# Reading a Nanobody Interface on an Archaeal Metal-Dependent Regulator

How does a binder hold a surface that is greasy on one side and polar on the other? Here, helices offer oily and aromatic side chains, while neighboring loops offer backbone groups, a threonine and a few prolines. A good binder must bury the first without leaving the second unsatisfied.

The target is a metal-dependent transcriptional regulator from Euryarchaeota, and the chain shown may be only one of its domains. The binder is a nanobody, numbered sequentially along its chain. All structures here are computed, and whether each edit helps or hurts binding is likewise a calculated forecast that no experiment has checked.

Target sequence: MVSENTEEYLEAIWVLEEKGQKIRIIDLADHLNIKPPSVLEKLKKLEEEKLVTYNKNEGIKFTKKGEMGGKMVIRAHRILESLFAYLRIEEDDMEKLSCACEHISKGTVNKICTFLNHPETCPHGKKIPRGECCKNI

Starting nanobody: QVQLQESGGGLVQAGGSLRLSCAASGTIPNVLRTGWYRQAPGKEREFVATIYSGGATFYADSVKGRFTISRDNAKNTVYLQMNSLKPEDTAVYYCAVQPLNSSVGDYWGQGTQVTVSS

Predicted complex (target, then binder):
């Protein structure tokens, strides 16, 4: 179990990996809208927790443990986006609500996913990682 | 059974416009969203635009500002207005309706070809 702050970093790394480029400290800093020294400090903690690796040549990479954590957060985020789009929540509030609510239990995410009939993509066309409720579909 | 019929495709010069239509033969209950997808030869099908049952619309970055999705509930029809077309927009365009009811699955049209010449 990781903190919400750590989950925000893992989510950011997931989104940046989807772009298919090496992730530099500046890329993560720009994405999170914070200063590079703060990112470097957090990356040291993430490496100590074995969630990521970092070196100049390869950039920031998930470990298997970090990838699992990032997957869970991004899945919650994208399922919530889908729910809020269905409920006609205004676009300005959708991201705020998804970010505020994404640190919920896996079981709750799966119930919402089931209600939505297991969407494969979010409103923005990004893949939604599958959960236990999506088996046999 | 409800079927989806796309129309409005064809050959158009770069910079031109087309309007695609996706007509449903009847009412599909409990719709989550209706969307447009496209597939160019040798590529995977990709998201273009979607309209959720409540009216919220979303677009792929590559088409934002050029394409507009809309819906006419009285005609059971969803439209894709495509402006400022580019050769990169050449593809078969599919519409799909994604219901909340898993027992019926998703509905897909057969596709309509859009070809943008330079």
């Amino acid at each position: 179990m990781v903190s919400e702050n750590t989950e925000e970093y893992l989510e950011a790394i997931w989104v940046l990996e989807e772009k298919g480029q090496k992730i530099r400290i500046i890329d993560l800093a720009d994405h999170l809208n914070i200063k590079p020294p703060s990112v470097l400090e957090k990356l040291k903690k993430l490496e100590e927790e074995k969630l990521v690796t970092y070196n100049k040549n390869e950039g920031i990479k998930f470990t298997k443990k970090g990838e699992m954590g990032g997957k869970m957060v991004i899945r919650a985020h994208r399922i919530l986006e889908s729910l809020f789009a269905y409920l006609r929540i205004e676009e300005d509030d959708m991201e705020k609500l998804s970010c505020a609510c994404e640190h919920i239990s896996k079981g709750t995410v799966n119930k919402i996913c089931t209600f939505l009939n297991h969407p494969e993509t979010c409103p923005h066309g990004k893949k939604i990682p599958r959960g236990e409720c999506c088996k046999n579909i | 059974q409800v079927q989806l019929q796309e129309s409005g495709g064809g050959l158009v010069q770069a910079g031109g416009s087309l309007r695609l239509s996706c007509a449903a033969s009847g009412t599909i209950p409990n719709v989550l969203r209706t969307g447009w997808y496209r597939q160019a030869p040798g590529k995977e099908r990709e998201f273009v635009a979607t309209i959720y049952s409540g009216g919220a619309t979303f677009y792929a970055d590559s088409v934002k500002g050029r394409f507009t999705i809309s819906r006419d509930n009285a005609k059971n029809t969803v439209y894709l207005q495509m402006n400022s077309l580019k050769p990169e927009d050449t593809a078969v365009y599919y519409c799909a309706v994604q219901p909340l009811n898993s027992s019926v699955g998703d509905y897909w049209g057969q596709g309509t070809q859009v070809t943008v010449s330079s």

In the starting model, the binder's Leu32 (CDR1), Tyr52 (CDR2) and Leu100 (CDR3) all pack against the target's Tyr86. Phe58 (CDR2) covers Ala85, Met94 and Pro123, and framework Phe47 rests on His124 and Gly125. Arg33 (CDR1) hydrogen-bonds to Thr121, and the backbone of Pro99 (CDR3) bonds to Asn117. Each variant below modifies the best design so far, which at first is this one.

## CDR3 and the target's Asn117

Pick the right word for the binding of the glutamine 98 to histidine variant: stronger or weaker?

Weaker, by a wide predicted margin, so Gln98 stays. In the starting model this CDR3 residue has no lasting contact with the target, and the model cannot place His98 reliably. With no contact to lose, the interface doesn't explain the drop.

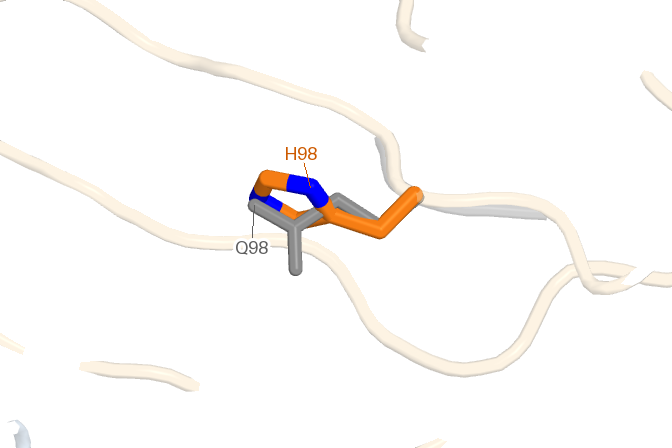
Glutamine 98 to histidine, with the old side chain in gray and the new one in orange; no target residue is close enough to be drawn in blue. In every panel, a dashed line is a polar contact in that particular model; the text counts only contacts that most of the models share.

Should the combination of tyrosine 52 to methionine, proline 99 to tyrosine and leucine 100 to methionine be avoided?

Yes, predicted binding drops sharply, and none of the three is kept. Tyr52 packs on the target's Ala85, Tyr86 and Pro123, and Leu100 on Tyr86, Phe115 and Leu116. The variant yields no dependable pose. Losing an aromatic ring at 52 may hurt, but the edits came together, so the blame can't be assigned.

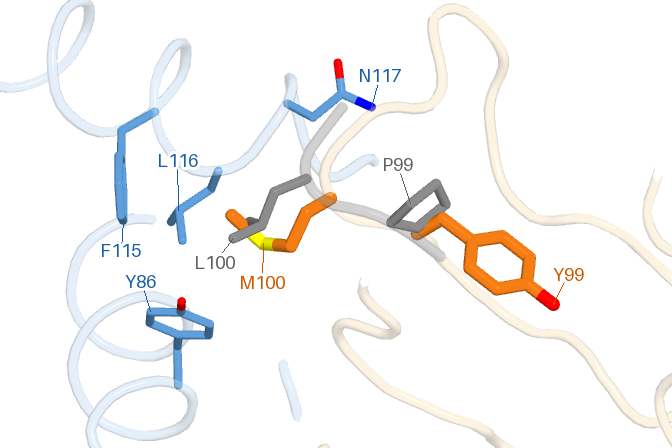
Leucine 100 to methionine and proline 99 to tyrosine, near the target's Tyr86, Phe115, Leu116 and Asn117.

Is the set alanine 56 to leucine, proline 99 to lysine and serine 102 to leucine likely to make the binder stickier toward the target?

No, it is predicted to be far less sticky, and the best design so far is unchanged. Ala56 only grazes the target's Ala85, and Ser102 only grazes Asn117, while Pro99 makes its backbone bond to Asn117. Two small residues become bulky and a charge appears, which may crowd the contact. Which edit matters most is unknown.

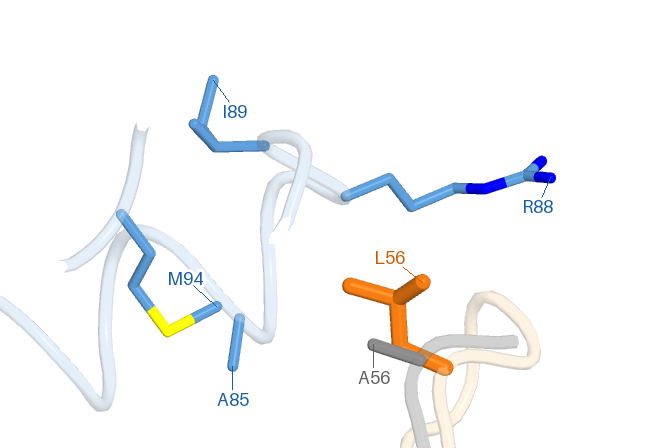
Alanine 56 to leucine, near the target's Ala85, Arg88, Ile89 and Met94.

## Arg33 and the target's Thr121

If arginine 33 to asparagine were adopted, would it be worth keeping for binding purposes?

No, binding is predicted to decline, so Arg33 remains. This CDR1 arginine makes two hydrogen bonds with the target's Thr121, one of them to its backbone. Asparagine is polar too, but shorter and uncharged, so it probably can't replace that reach.

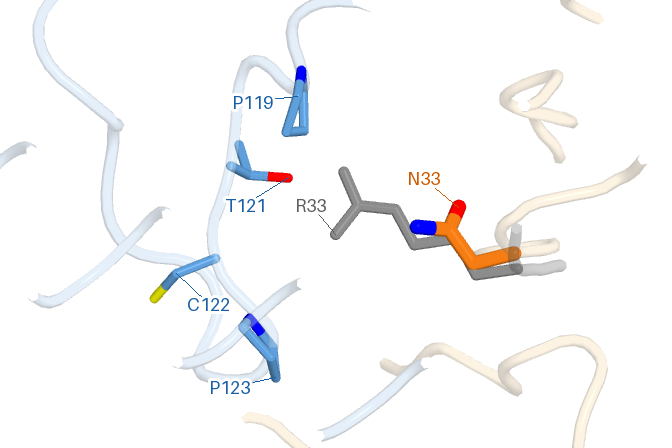
Arginine 33 to asparagine, near the target's Pro119, Thr121, Cys122 and Pro123.

Would the binder bind better or worse after arginine 33 to leucine?

Much worse, according to the prediction, and Arg33 stays again. Leucine has no polar group in its side chain, so it can't form either hydrogen bond to Thr121. That loss likely explains why this edit is predicted to cost even more than asparagine did.

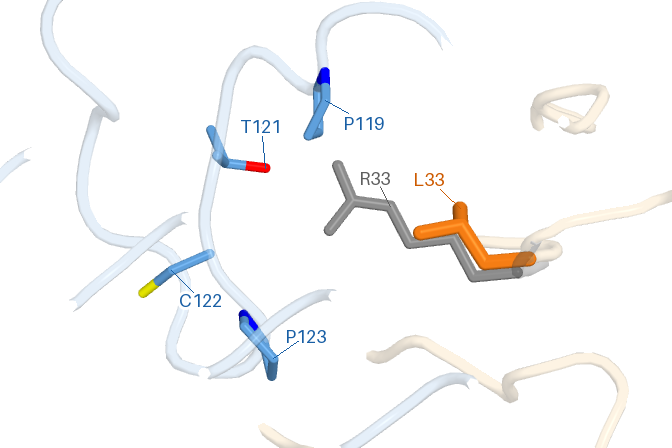
Arginine 33 to leucine, near the target's Pro119, Thr121, Cys122 and Pro123.

## From CDR2 to the end of CDR3

Pick the right word for the binding of the variant with phenylalanine 58 to tyrosine, glutamine 98 to histidine and glycine 105 to leucine: stronger or weaker?

Stronger, the model predicts, and all three edits carry forward. Tyr58 keeps Phe58's contacts and adds the target's His124. His98 now hydrogen-bonds to the backbone of Leu116 and Asn117 and packs on Asn117 and Pro119. Leu105 covers Asn117, His118 and Ile137, where glycine had no steady contact. The backbones of Ser102 and Val104 also bond to Asn117, though Leu100 loses Phe115. The added contacts plausibly help, but the gain belongs to the set. Histidine 98 fared badly alone, so its value may depend on its companions.

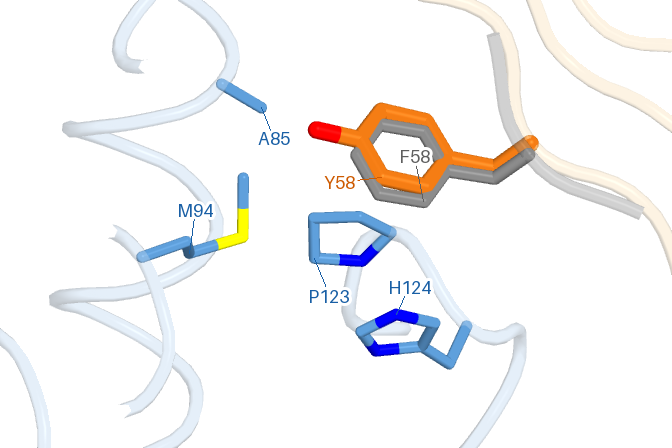
Phenylalanine 58 to tyrosine, near the target's Ala85, Met94, Pro123 and His124.

Should leucine 32 to histidine, tyrosine 52 to histidine and leucine 105 to methionine, made together, be avoided?

Yes, binding is predicted to fall steeply, and the three are dropped. In the best design so far, Leu32 packs on the target's Tyr86 and Leu116, Tyr52 on Ala85 and Pro123, and Leu105 on Asn117, His118 and Ile137. No credible pose emerges for the variant. Two polar histidines probably suit the oily patch poorly, though the methionine could share the blame.

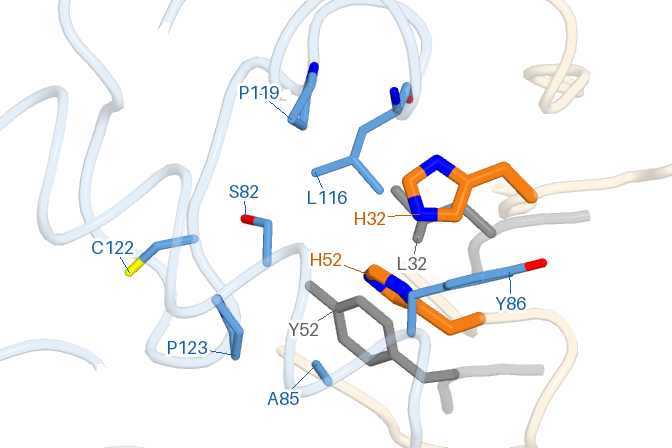
Leucine 32 to histidine and tyrosine 52 to histidine, near the target's Ser82, Ala85, Tyr86, Leu116, Pro119, Cys122 and Pro123.

## The target's Phe115 and its surroundings

Is asparagine 101 to phenylalanine likely to make the binder stickier toward the target?

Yes, it is predicted to be stickier, and Phe101 joins the best design so far. Asn101, in CDR3, makes only slight contact with the target's Phe115 and Asn117, whereas Phe101 packs on Phe115. Tyr58 gives up Met94, yet the prediction still improves. As a lone edit, it earns the credit itself, probably by setting one aromatic, oily side chain against another.

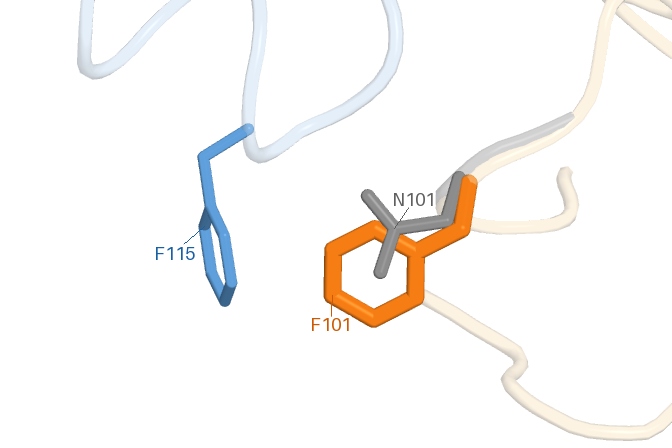
Asparagine 101 to phenylalanine, near the target's Phe115.

If glycine 54 to valine, glycine 55 to threonine and phenylalanine 101 to isoleucine were adopted, would they be worth keeping for binding purposes?

No, predicted binding declines severely, and Phe101 and both glycines stay. Ile101 still packs on the target's Phe115 and even adds a backbone-to-backbone hydrogen bond there. Against that, the CDR2 edits lose light contacts with Tyr86 and Arg88, and Ser102 loses its backbone bond to Asn117. That lost bond may contribute, but the edits can't be separated.

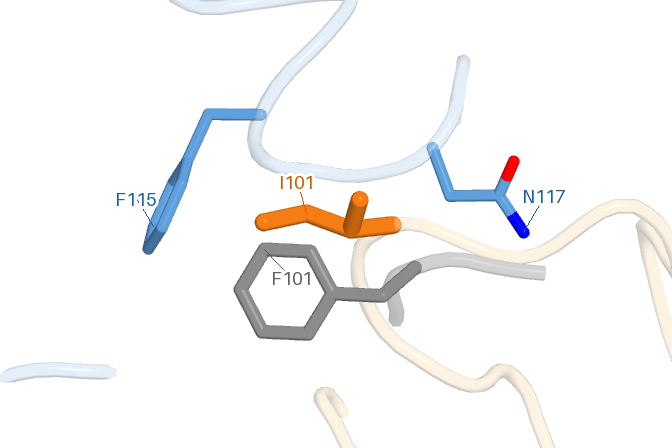
Phenylalanine 101 to isoleucine, near the target's Phe115 and Asn117.

Would the binder bind better or worse after serine 102 to isoleucine?

Far worse, by prediction, so Ser102 stays. Its bond to the target's Asn117 comes from the backbone, which isoleucine also has. The likelier trouble is size: a bulky, oily side chain replaces a small one, and the model no longer settles on a convincing pose.

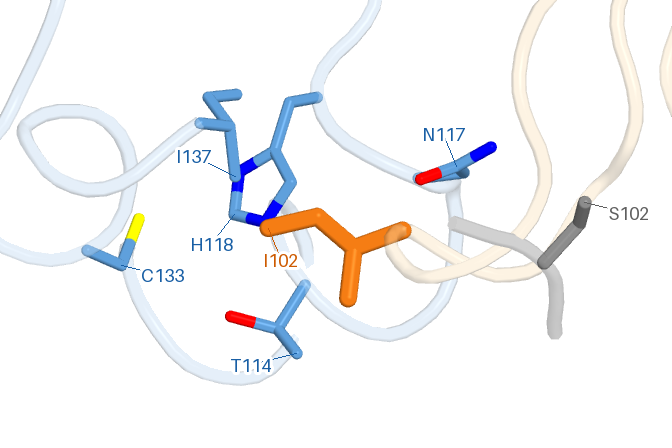
Serine 102 to isoleucine, laid onto the earlier design's pose, near the target's Thr114, Asn117, His118, Cys133 and Ile137.

## Across the three loops

Pick the right word for the binding of the variant with arginine 33 to leucine, tyrosine 58 to leucine and leucine 100 to phenylalanine: stronger or weaker?

Weaker, and heavily so in the prediction; nothing is carried forward. Arg33 holds the target's Thr121, Tyr58 touches Ala85, Pro123 and His124, and Leu100 packs on Tyr86 and Leu116. Losing Arg33's hydrogen bonds again offers a likely reason, since leucine at 33 also failed alone. What the other two edits add is unresolved.

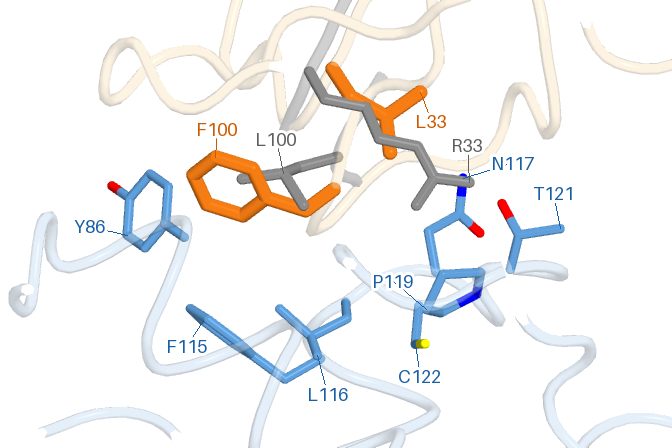
Leucine 100 to phenylalanine and arginine 33 to leucine, near the target's Tyr86, Phe115, Leu116, Asn117, Pro119, Thr121 and Cys122.

Should leucine 105 to valine be avoided?

Yes, binding is predicted to drop, so Leu105 stays. Valine still packs on the target's Ile137, and Tyr58 even regains Met94, so the contact list alone doesn't account for the loss. Valine is smaller, and may simply fill less of this oily spot.

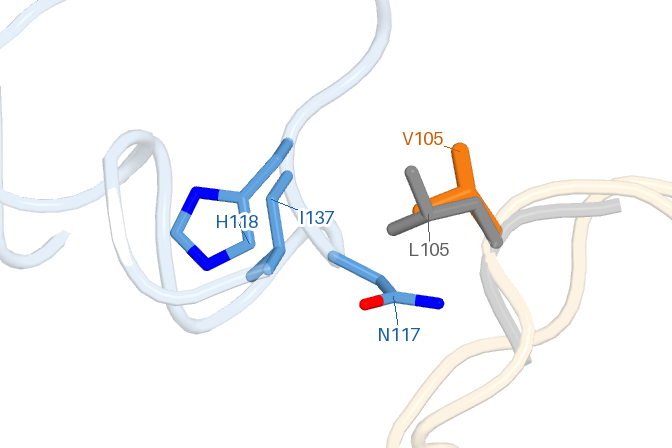
Leucine 105 to valine, near the target's Asn117, His118 and Ile137.

Is the trio threonine 50 to phenylalanine, tyrosine 52 to methionine and alanine 56 to glutamate likely to make the binder stickier toward the target?

No, it is predicted to be less sticky, and the trio is set aside. Some contacts grow: Phe50 packs on the target's Thr121 and Pro123, and Glu56 on Arg88. But Met52 loses Pro123, Tyr58 loses His124, and Arg33 keeps only its bond to Thr121's backbone. The weakened arginine contact may outweigh the gains, though no single edit can be blamed.

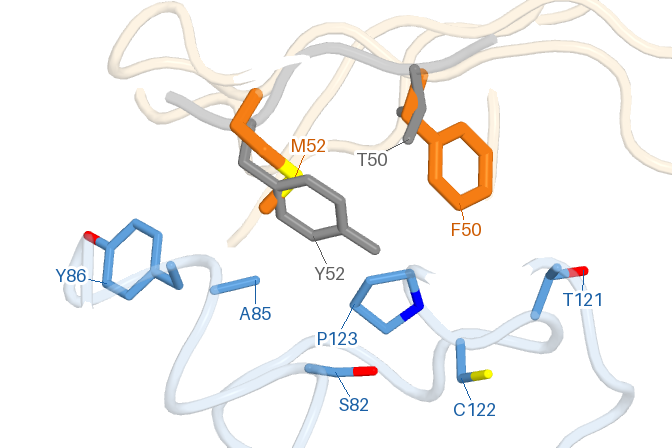
Tyrosine 52 to methionine and threonine 50 to phenylalanine, near the target's Ser82, Ala85, Tyr86, Thr121, Cys122 and Pro123.

If tyrosine 52 to aspartate were adopted, would it be worth keeping for binding purposes?

No, binding is predicted to decline greatly, and Tyr52 remains. The tyrosine packs on the target's Ala85, Tyr86 and Pro123. Aspartate is small and negatively charged, a likely mismatch for that largely oily patch, and the model finds no reliable pose.

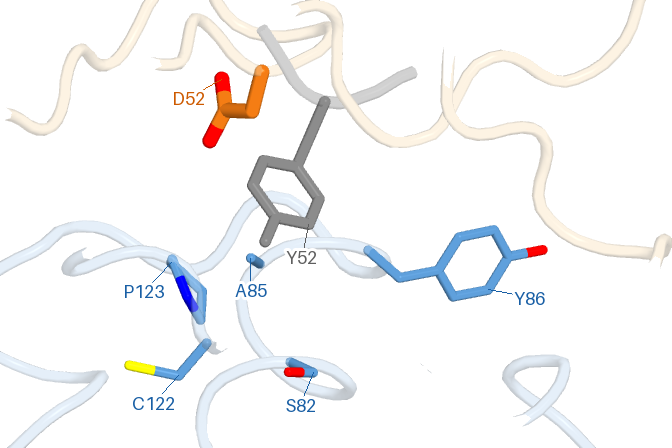
Tyrosine 52 to aspartate, near the target's Ser82, Ala85, Tyr86, Cys122 and Pro123.

Would the binder bind better or worse after serine 53 to valine, proline 99 to tyrosine and phenylalanine 101 to leucine?

Much worse, the prediction says, and all three are rejected. Yet Val53 still packs on the target's Tyr86, Tyr99 keeps the backbone bond to Asn117, and Leu101 still packs on Phe115. His98 does lose its packing on Asn117, but that seems too little to explain so large a drop.

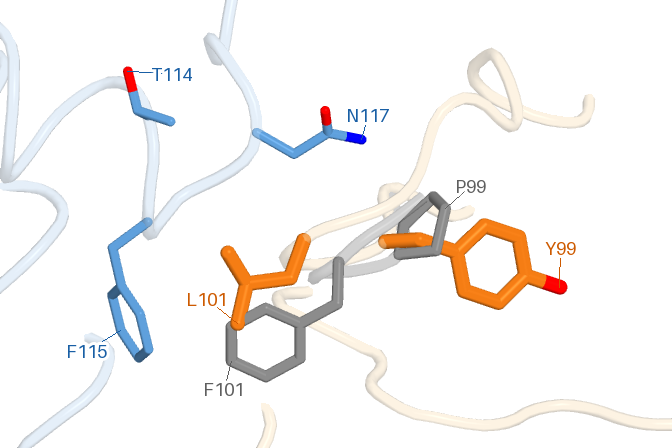
Phenylalanine 101 to leucine and proline 99 to tyrosine, near the target's Thr114, Phe115 and Asn117.

Pick the right word for the leucine 105 to glycine variant's binding: stronger or weaker?

Weaker, by a large predicted margin, so Leu105 stays. Glycine has no side chain to pack on the target's Ile137, which probably explains the loss. This lone edit also indicates that Leu105 matters in the best design so far, something the earlier three-edit variant could not show.

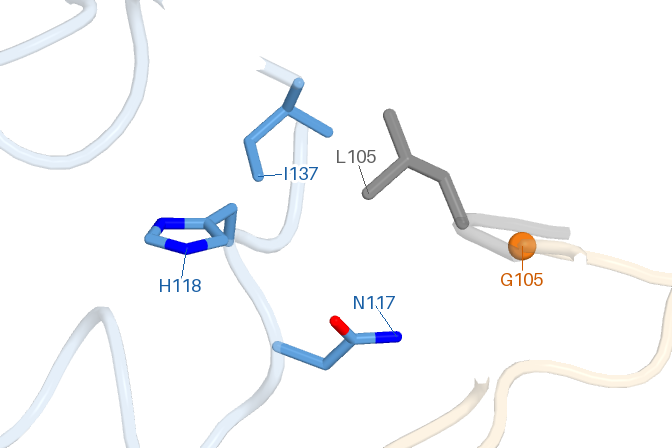
Leucine 105 to glycine, near the target's Asn117, His118 and Ile137.

## What this target wants from a binder

The overall best design carries four edits to the start: phenylalanine 58 to tyrosine, glutamine 98 to histidine, asparagine 101 to phenylalanine and glycine 105 to leucine. It is predicted to bind far better than the start, with moderate confidence in the modelled interface.

Final nanobody: QVQLQESGGGLVQAGGSLRLSCAASGTIPNVLRTGWYRQAPGKEREFVATIYSGGATYYADSVKGRFTISRDNAKNTVYLQMNSLKPEDTAVYYCAVHPLFSSVLDYWGQGTQVTVSS

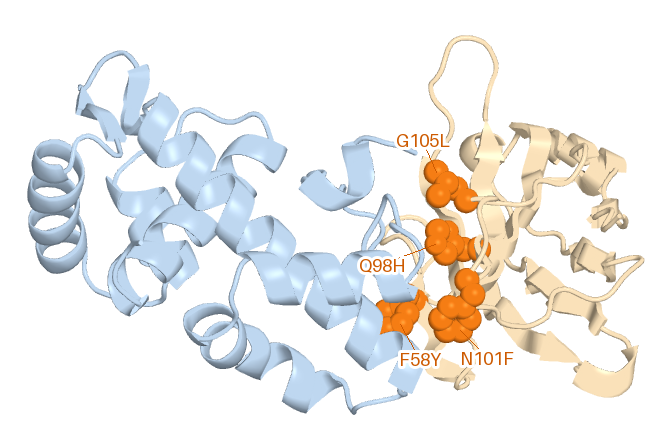
The whole final complex, with the target in pale blue, the binder in pale orange and the side chains that differ from the start as orange spheres.

The clearest lessons come from edits tested alone. The predictions favor a long, charged arginine at 33 to hold the target's Thr121, an aromatic side chain at 101 against Phe115, and leucine at 105 beside Ile137, where both valine and glycine do worse. They favor a small serine at 102, and tyrosine rather than aspartate at 52, over Ala85, Tyr86 and Pro123.

Other lessons are tentative. Tyr58 and His98 arrived in a successful set, but neither has been shown to help alone. Leu32, Pro99 and Leu100 were changed only in combinations that did worse, so keeping them is the cautious choice.

What the predictions advise against is a charge or lost aromatic ring at 52, bulk at 102, and any trade that costs Arg33 its hydrogen bonds. One question remains untested: the binder's Asp106 sits close to the target's Glu120, and two like charges may repel.